# Remodelling a two-helix minibinder against an MPN domain

The target was an MPN domain-containing protein from Chloroflexota: MVAEAFVVRIPRTMYSEMVAHVTAGYPNEACGLLASKDGRVVKNYPTPNAAEHPDDFSEISPQDLLRIANDIDTYDGEMFAYYHSHPRSEAYPSARDIEWARRNGLYYIIFSLQYHPEPPYARVFSIQADGSVSEGKLELTD

The starting design was a 71-residue minibinder: MIERLKLQAKQVKTREILLYNFILGVIELIKRGSDKDFVLNRLKETEVFAENLVEVIKQVFKDIREAIKAQ

Modelled complex:
Amino acid sequence: MVAEAFVVRIPRTMYSEMVAHVTAGYPNEACGLLASKDGRVVKNYPTPNAAEHPDDFSEISPQDLLRIANDIDTYDGEMFAYYHSHPRSEAYPSARDIEWARRNGLYYIIFSLQYHPEPPYARVFSIQADGSVSEGKLELTD
Amino acid sequence: MIERLKLQAKQVKTREILLYNFILGVIELIKRGSDKDFVLNRLKETEVFAENLVEVIKQVFKDIREAIKAQ
């Protein structure tokens, strides 16, 4: 069976919003969630970082995830991707990121701000239940 | 109607996975020796999430009953 590079398509204006959110969080990790409907990414949910130590981990609180889930239900959407930033390291998931990601089945988008104040860059991953990491291609759409 | 019910089932599944992860997250905070008030607050938030999931599940069953009646 063939393993392939998957593609995640994000509207360019939405990507700019994500960049602004993660940049504003520097030097802490910032995070949020993307939702899809009918195979298309349709909404960005930037969130506060609820981690106990937000400089080296990111987490969306249960209250914020509940609010987001309820909002997604109003338009019959689905949770699609979790995104967060690494203020000082490359855009690759840490062991802790992998352990968290393998439990939920979402795509993972990671921004790196290691060259701050230069603009961040992003990579996208699919992380399997066994912890294996596959990298996809991020495409911006108009 | 059936496609909407399938979407609702998937959203219940997603919430169940999130609840599991929040519970494991609380356990991890304990293992790391995190501040007790922080851990207790996260547990409280997790309990509220669980209560709301129960209500979502009840609504799904109600919608399934309505779909049966419409046949």

The target site combined a hydrophobic patch (Pro62, Leu65, Leu66, Ala69, Met79) with acidic residues (Glu52, Glu59, Asp73, Asp76, Glu78) and a flank carrying Arg96, Trp100, Arg103 and Asn104. The binder met it with two helices and their connecting loop.

All structures and binding outcomes here came from a structure prediction model, and none was measured experimentally. Each round applied one or more swaps to the binder and compared the result with the reference, the best design up to that point.

## Round 1: Ile17→Pro/Leu18→Arg/Phe22→Ile

All three swaps fell in helix 1. Ile17 had rested against target Asn104, Leu18 against target Leu65 and Met79, and Phe22 against target Ser61, Pro62 and Leu65. The variant was far inferior by the score, and the starting design remained the reference. The model could not place the variant with confidence. Proline disrupts helices and arginine is costly to bury in a hydrophobic patch, so either could have contributed, as could losing the aromatic ring.

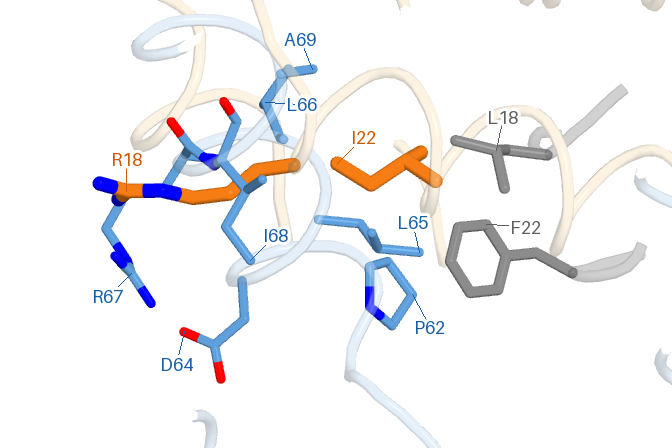
Phe22→Ile and Leu18→Arg are overlaid on the earlier pose near target Pro62, Leu65 and Ala69, with old side chains gray, new ones orange and target residues blue. Dashes in these pictures mark polar contacts in a single prediction; the text counts only contacts that most of the models share.

## Round 2: Ile17→Thr/Arg32→Tyr/Arg42→Ser

Ile17 had touched target Asn104, and Arg32 lay near the similarly charged target Arg96. In helix 2, Arg42 had a salt bridge to target Glu59, a hydrogen bond to the Ala50 backbone and contact with Pro62. Predicted affinity was much lower, and the swaps were discarded. Thr17 touched target Arg103 and Asn104, bonding to the Arg103 backbone, while binder Glu28 paired with Arg96. Neither Tyr32 nor Ser42 kept a contact. Losing the Arg42 network was the likeliest cost, though it was not tested separately.

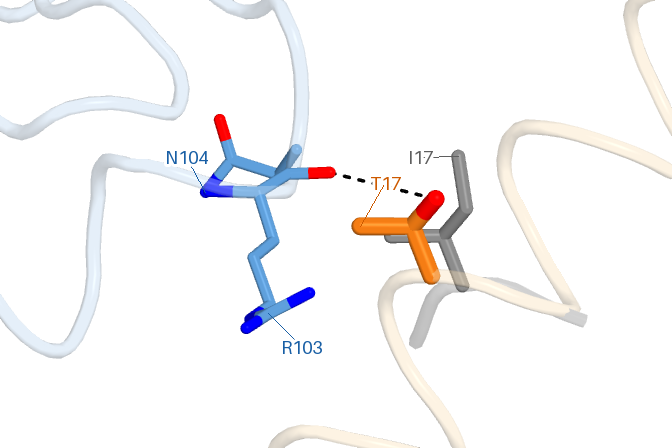
Ile17→Thr is shown beside target Arg103 and Asn104.

## Round 3: Arg32→Leu

This swap removed the helix 1 positive charge near target Arg96. Predicted affinity was essentially unchanged, and the reference stood. Leu32 made no lasting contact, and binder Glu28 again formed a salt bridge with Arg96. Exchanging an apparent repulsion for an attraction earned little, perhaps because water screens exposed charges.

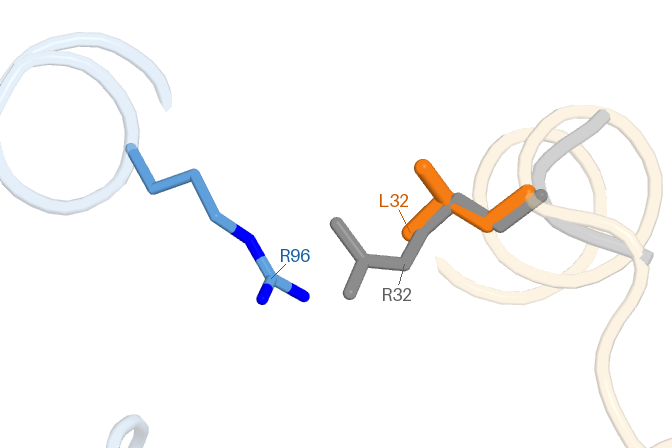
Arg32→Leu is shown with target Arg96.

## Round 4: Arg4→Lys

Arg4, early in helix 1, had formed a salt bridge with target Asp76. The lysine variant was level with the reference by the score and was not adopted. Lys4 kept the bridge, suggesting that either long, positive side chain could serve.

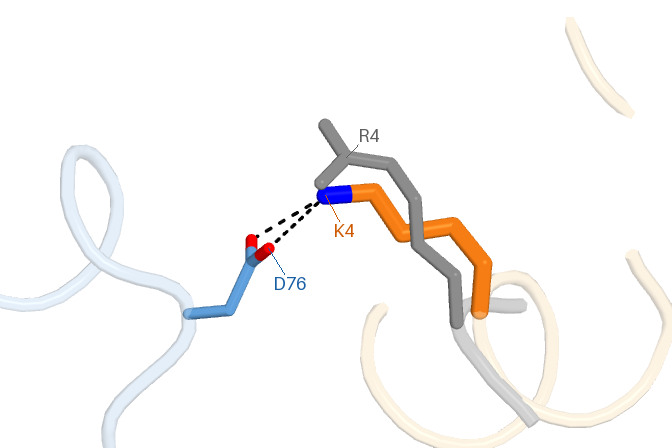
Arg4→Lys is shown next to target Asp76.

## Round 5: Gln11→Asn

Gln11 in helix 1 had only grazed target Asp73 and Gly77, and the swap shortened it by one methylene group. The change was predicted to stabilize the complex, and the variant became the reference. Asn11 hydrogen-bonded to the backbone of target Gly77. Further along the helix, Ile17 gained contact with target Arg103, and Asn21 bonded to the backbone of target Trp100. The shorter amide probably matched the distance to the target loop and let the helix settle more closely.

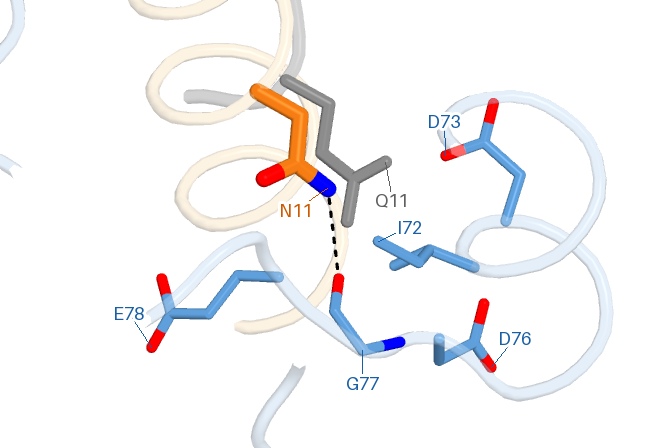
Gln11→Asn is shown among target Asp73, Asp76, Gly77 and Glu78.

## Round 6: Asn52→Ser

Binder Asn52, in helix 2, had leaned on target Leu66. With serine there, predicted affinity hardly moved, so asparagine stayed. Ser52 still reached Leu66, implying that this contact did not need the amide.

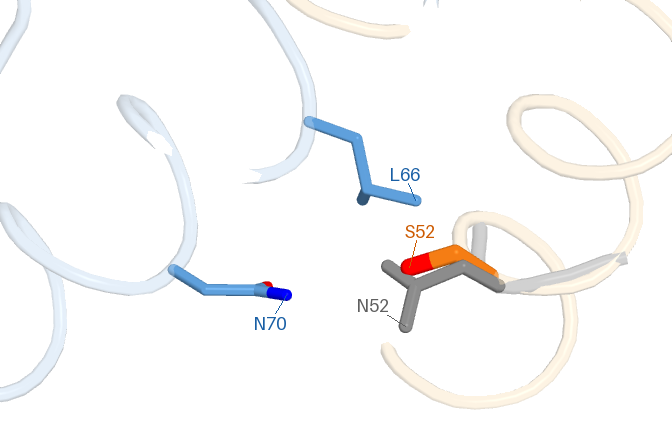
Asn52→Ser is shown near target Leu66 and Asn70.

## Round 7: Arg15→Glu/Phe22→Trp/Phe49→Tyr

Arg15 had paired with target Asp73 and bonded to the Ala69 backbone. Phe22 in helix 1 and Phe49 in helix 2 both covered target Pro62 and Leu65, with Phe22 also reaching Ser61 and Trp100, and Phe49 reaching Leu66. The combination was predicted to destabilize the complex severely and was dropped. Glu15 merely brushed Ala69, and Trp22 lost Trp100, while the other aromatic contacts survived. Reversing the charge opposite Asp73 was the most plausible cause, although the larger rings may also have fitted poorly.

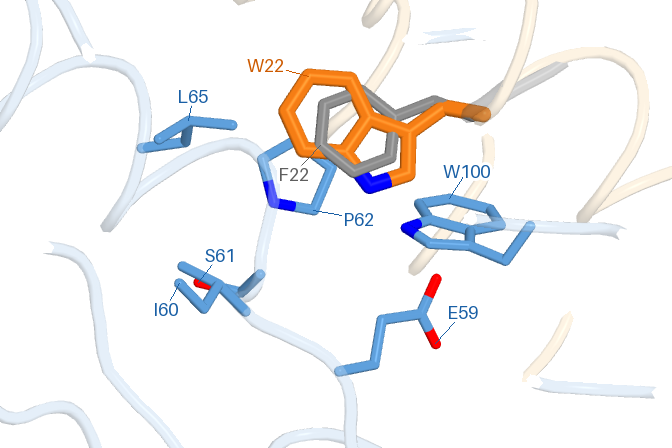
Phe22→Trp is shown with target Ser61, Pro62, Leu65 and Trp100.

## Round 8: Arg4→Tyr/Leu7→His/Ser34→Glu

Arg4 had bridged to target Asp76, Leu7 had lain against target Asp76 and Glu78, and the loop residue Ser34 had hydrogen-bonded to target Glu52. By the score, this variant was greatly inferior and was set aside. Tyr4 lost contact, and His7 touched Asp76 and Gly77. Glu34 bonded to target His53 but put negative charge against Glu52, and binder Asp35 lost its backbone bond to that residue. Both ends of the interface had probably been weakened.

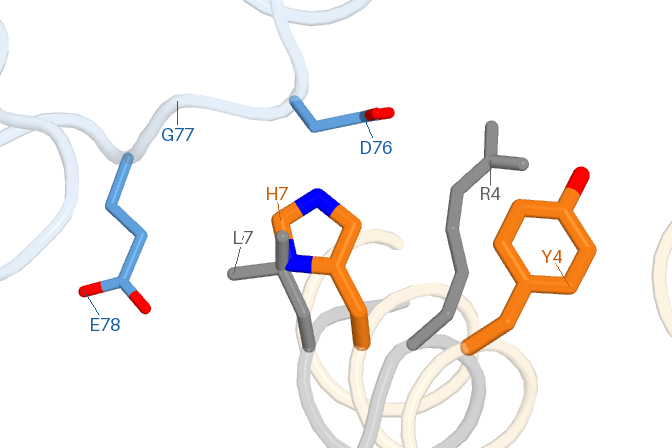
Leu7→His and Arg4→Tyr are shown beside target Asp76, Gly77 and Glu78.

## Round 9: Ile17→Thr/Leu18→Ser/Leu40→Glu

Three hydrophobic residues became polar. Ile17 had contacted target Arg103 and Asn104, Leu18 had covered target Leu65 and Met79, and Leu40 in helix 2 had no regular target partner. Predicted affinity was higher, and all three swaps entered the reference. Thr17 kept both neighbours, Ser18 only skimmed Leu65, and Glu40 stayed clear of the target. Binder Arg15 now lay against target Ala69. Smaller side chains may have eased the seating of helix 1, but the contacts did not clearly explain the gain, and no single swap could be credited.

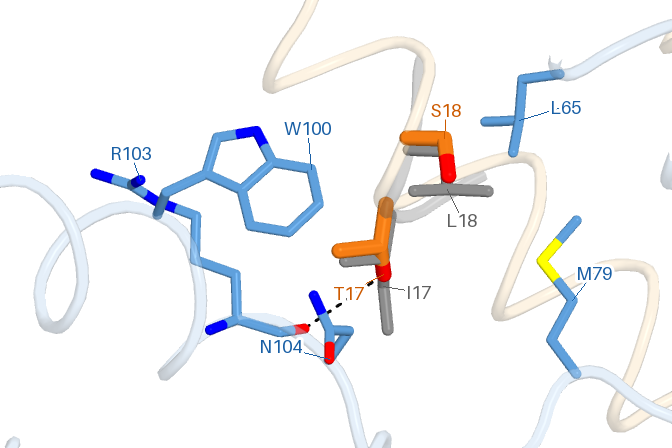
Ile17→Thr and Leu18→Ser are shown with target Leu65, Met79, Arg103 and Asn104.

## Round 10: Asp63→Asn

Binder Asp63, late in helix 2, had no persistent contact with the target. Neutralizing it left predicted affinity about the same, and the reference was retained. Asn63 also stayed away from the interface, where its charge would have mattered more.

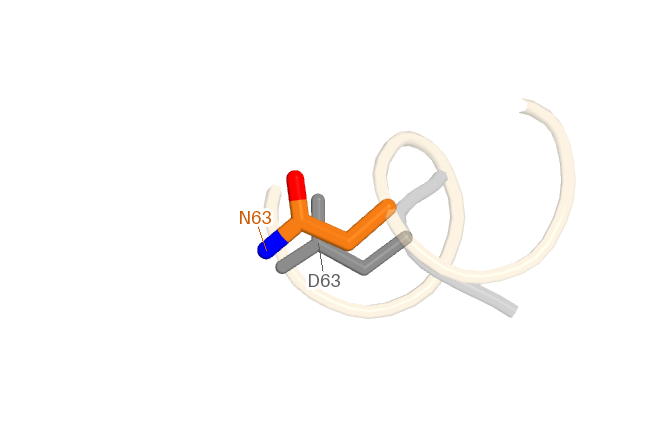
Asp63→Asn is shown with no target residue close enough to draw.

## Round 11: Arg15→Gln

In the reference, Arg15 lay against target Ala69, hydrogen-bonded to Asn70 and formed a salt bridge with Asp73. The glutamine variant was inferior by the score and was rejected. Gln15 retained only a faint contact with Ala69. Being shorter and neutral, it apparently could not replace arginine's reach and charge, in keeping with the loss of contacts by Glu15 in round 7.

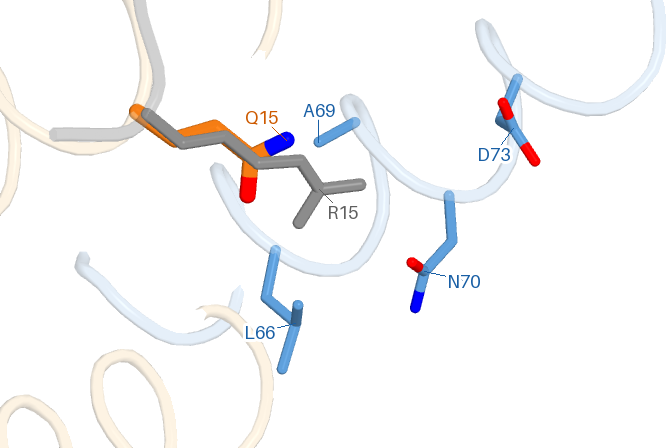
Arg15→Gln is shown facing target Ala69, Asn70 and Asp73.

## Round 12: Glu16→Gly/Asp37→Glu/Gln71→Met

These swaps lay in helix 1, helix 2 and the tail, and none of the original residues had engaged the target. The variant was comparable by the score and was not kept. The replacements made no stable contacts either. Glycine usually weakens a helix, but no net penalty emerged here.

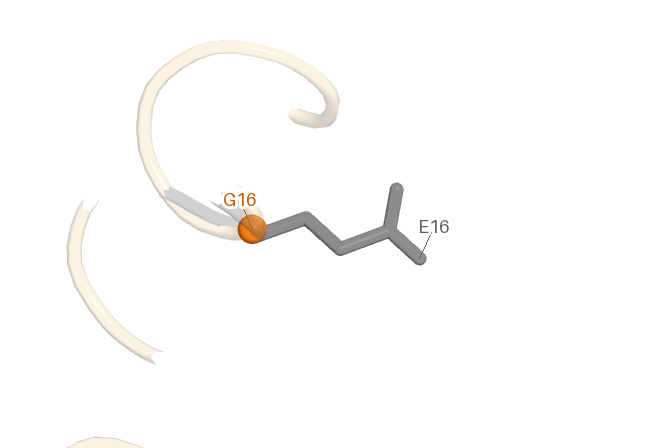
Glu16→Gly is shown with no target residue within drawing range.

## Round 13: Arg4→Thr/Leu7→Asp/Phe38→Tyr

Arg4 and Leu7 had held the target's Asp76–Glu78 stretch, while Phe38 in helix 2 had rested on target Glu52. Predicted affinity was far lower, so the reference stood. Tyr38 stayed on Glu52 and added hydrogen bonds to the backbones of target Ala50 and Glu52, but Thr4 and Asp7 lost contact. Binder Arg15 also lost its contact with Ala69, Asn21 its bond to Arg103, and Asp35 its bond to Glu52. Removing a positive charge and adding a negative one beside an acidic stretch probably outweighed any benefit from tyrosine.

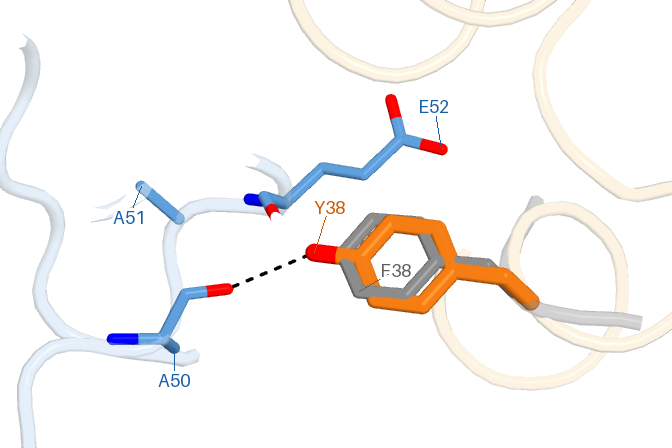
Phe38→Tyr is shown with target Ala50, Ala51 and Glu52.

## Round 14: Leu7→Asn/Phe38→His/Glu45→Val

Leu7 had contacted target Asp76 and Glu78, Phe38 target Glu52, and Glu45 in helix 2 target Pro62 and Gln63. These swaps were predicted to destabilize the complex strongly and were abandoned. The binder took a different pose, with His38 against target Asp73, Asp76 and Gly77, Val45 on target Met79, and Asn7 without a partner. Altering three separate supports may have undermined the original arrangement.

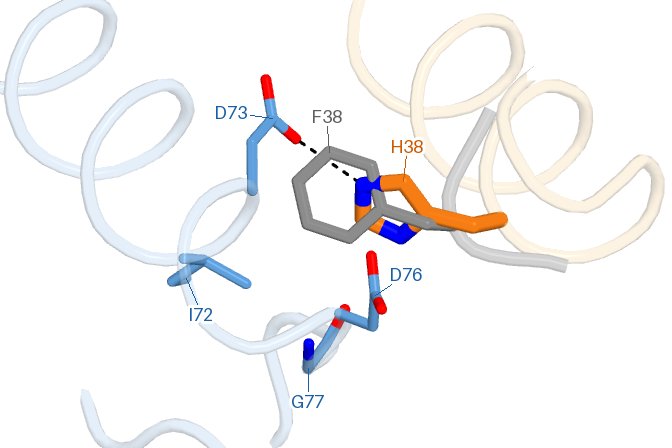
Phe38→His is shown near target Asp73, Asp76 and Gly77, with the earlier binder overlaid on the variant's pose.

## Round 15: Phe38→Asn

This swap alone replaced the ring resting on target Glu52 with a small amide. Predicted affinity was drastically lower, and phenylalanine stayed. Asn38 no longer held the target. The effect spread to helix 1, where Arg15 lost target Ala69 and Asn70, and Asn21 lost its bond to target Arg103. Although its partner was charged, the ring seemed to supply a broad surface that positioned the whole binder.

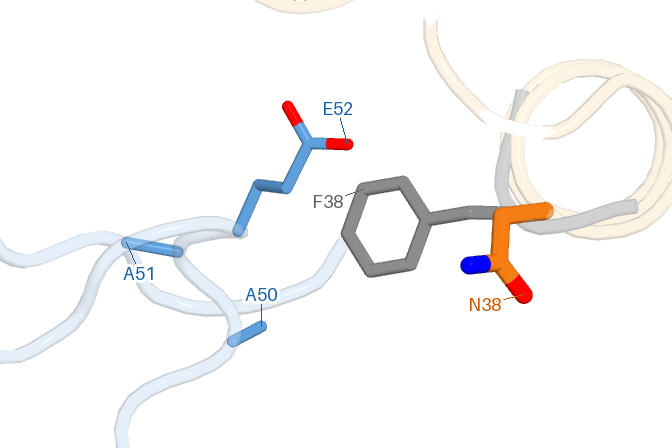
Phe38→Asn is shown beside target Ala50, Ala51 and Glu52.

## Round 16: Asn52→Gly/Asp63→Asn/Gln71→Met

Of these binder residues, only Asn52 had touched the target, at Leu66. The score showed no clear difference, and the reference was unchanged. Gly52 scarcely reached Leu66, and the other two replacements remained out of contact. Binder Arg15 gained a bond to the target Ala69 backbone, while Lys10 stopped packing against target Glu78. Together with round 6, this suggested that binder position 52 contributed little.

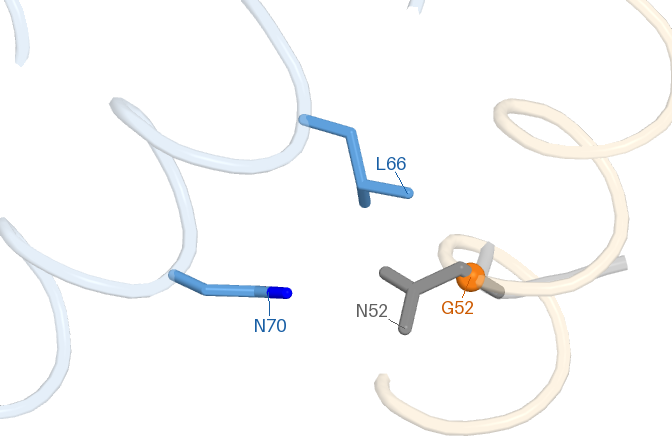
Asn52→Gly is shown near target Leu66 and Asn70.

## Round 17: Arg42→Ile/Glu45→Asp/Val48→Leu

In helix 2, Arg42 had engaged target Ala50, Glu59 and Pro62, Glu45 had touched target Pro62 and Gln63, and Val48 had grazed target Leu66. The result was much inferior by the score and was not carried forward. Asp45 and Leu48 preserved their predecessors' contacts, but Ile42 kept only a trace of contact with Pro62. Binder Asp35 also lost its bond to target Glu52. As in round 2, suspicion fell on removing the arginine's salt bridge and backbone bond.

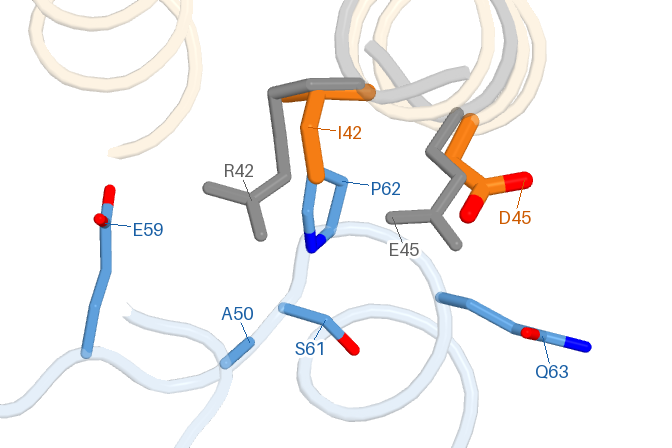
Glu45→Asp and Arg42→Ile are shown with target Ala50, Glu59, Pro62 and Gln63.

## Round 18: Asn11→Gln/Ser34→Ala/Asp35→Tyr

Asn11 had bonded to the backbone of target Gly77. In the binder loop, the Ser34 side chain and Asp35 backbone had both bonded to target Glu52. Predicted affinity was very much lower, and the swaps were rejected. No reliable pose emerged, so new contacts could not be assigned. Restoring glutamine presumably surrendered the gain of round 5, but the starting design had docked with Gln11, which pointed to additional harm from the loop swaps.

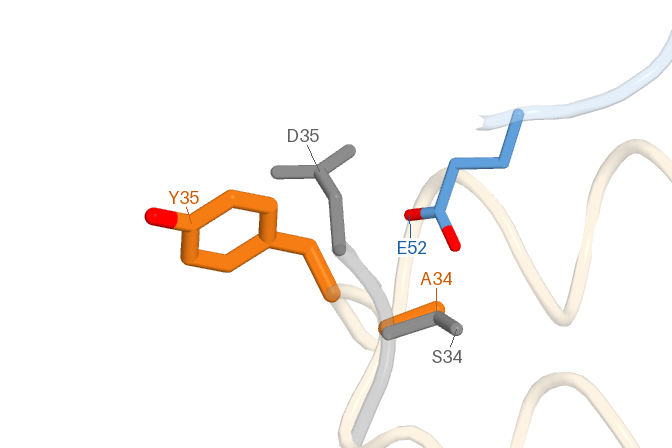
Asp35→Tyr and Ser34→Ala are overlaid on the earlier pose beside target Glu52.

## Round 19: Thr17→Ala/Arg32→Asn/Asp63→Asn

Thr17 had touched target Arg103 and Asn104, Arg32 had sat near target Arg96, and binder Asp63 lay outside the interface. The variant was roughly equal by the score and did not replace the reference. Ala17 kept both contacts, suggesting that the threonine hydroxyl was dispensable. Neither asparagine engaged the target, and binder Glu28 again paired with Arg96 without evident benefit.

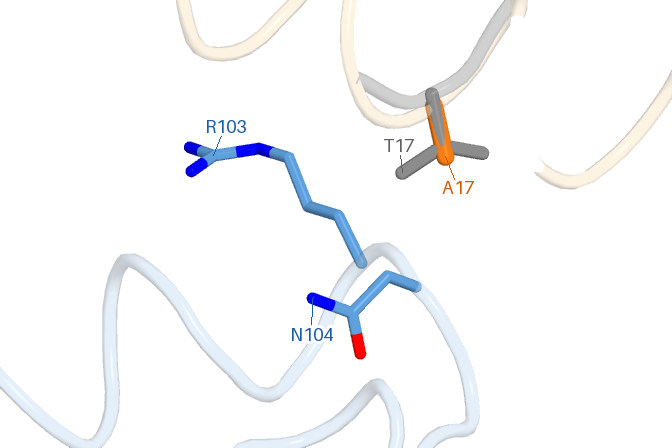
Thr17→Ala is shown beside target Arg103 and Asn104.

## The final design: Gln11→Asn/Ile17→Thr/Leu18→Ser/Leu40→Glu

The best design came from round 9 and included the swap from round 5. It was superior to the start by the score, and its interface was modelled with confidence.

Its sequence was: MIERLKLQAKNVKTRETSLYNFILGVIELIKRGSDKDFVENRLKETEVFAENLVEVIKQVFKDIREAIKAQ

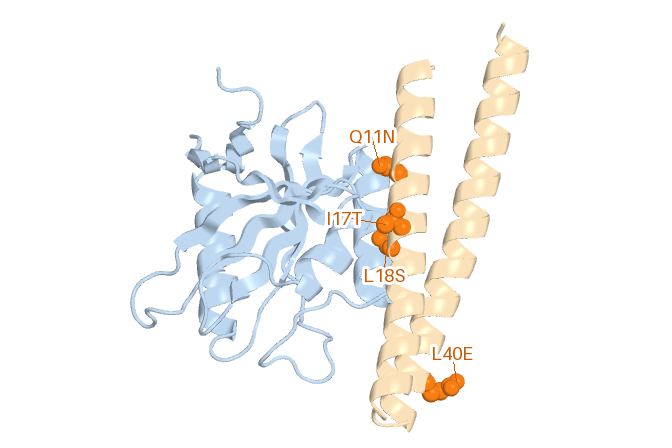
The final complex is shown with the target pale blue, the binder pale orange and the side chains that differ from the start as orange spheres.

## What the predictions favored

The clearest preferences came from single swaps in the binder: a short amide at 11 for the target Gly77 backbone, arginine at 15 for target Asp73 and Asn70, and phenylalanine over a small amide at 38, against target Glu52.

Combined swaps, less decisively, favored arginine at 42 for target Glu59 and Ala50, arginine or lysine at 4 for target Asp76, and leucine at 7 beside it. They also favored keeping the Ser34–Asp35 loop bonded to target Glu52. Binder Phe22 and Phe49 covered the hydrophobic patch around target Pro62 and Leu65, while binder Lys10, Thr14 and Asn21 met target Glu78, Met79 and Trp100/Arg103, respectively. None of these five was varied alone.

Small side chains sufficed at binder positions 17, 18 and 52, and the swaps at 16, 32, 37, 63 and 71 offered no clear gain. The predictions argued against proline within helix 1, against acidic residues at 7, 15 or 34 facing the target's own acids, and against stripping away the arginines and the aromatic ring that appeared to hold the binder in place.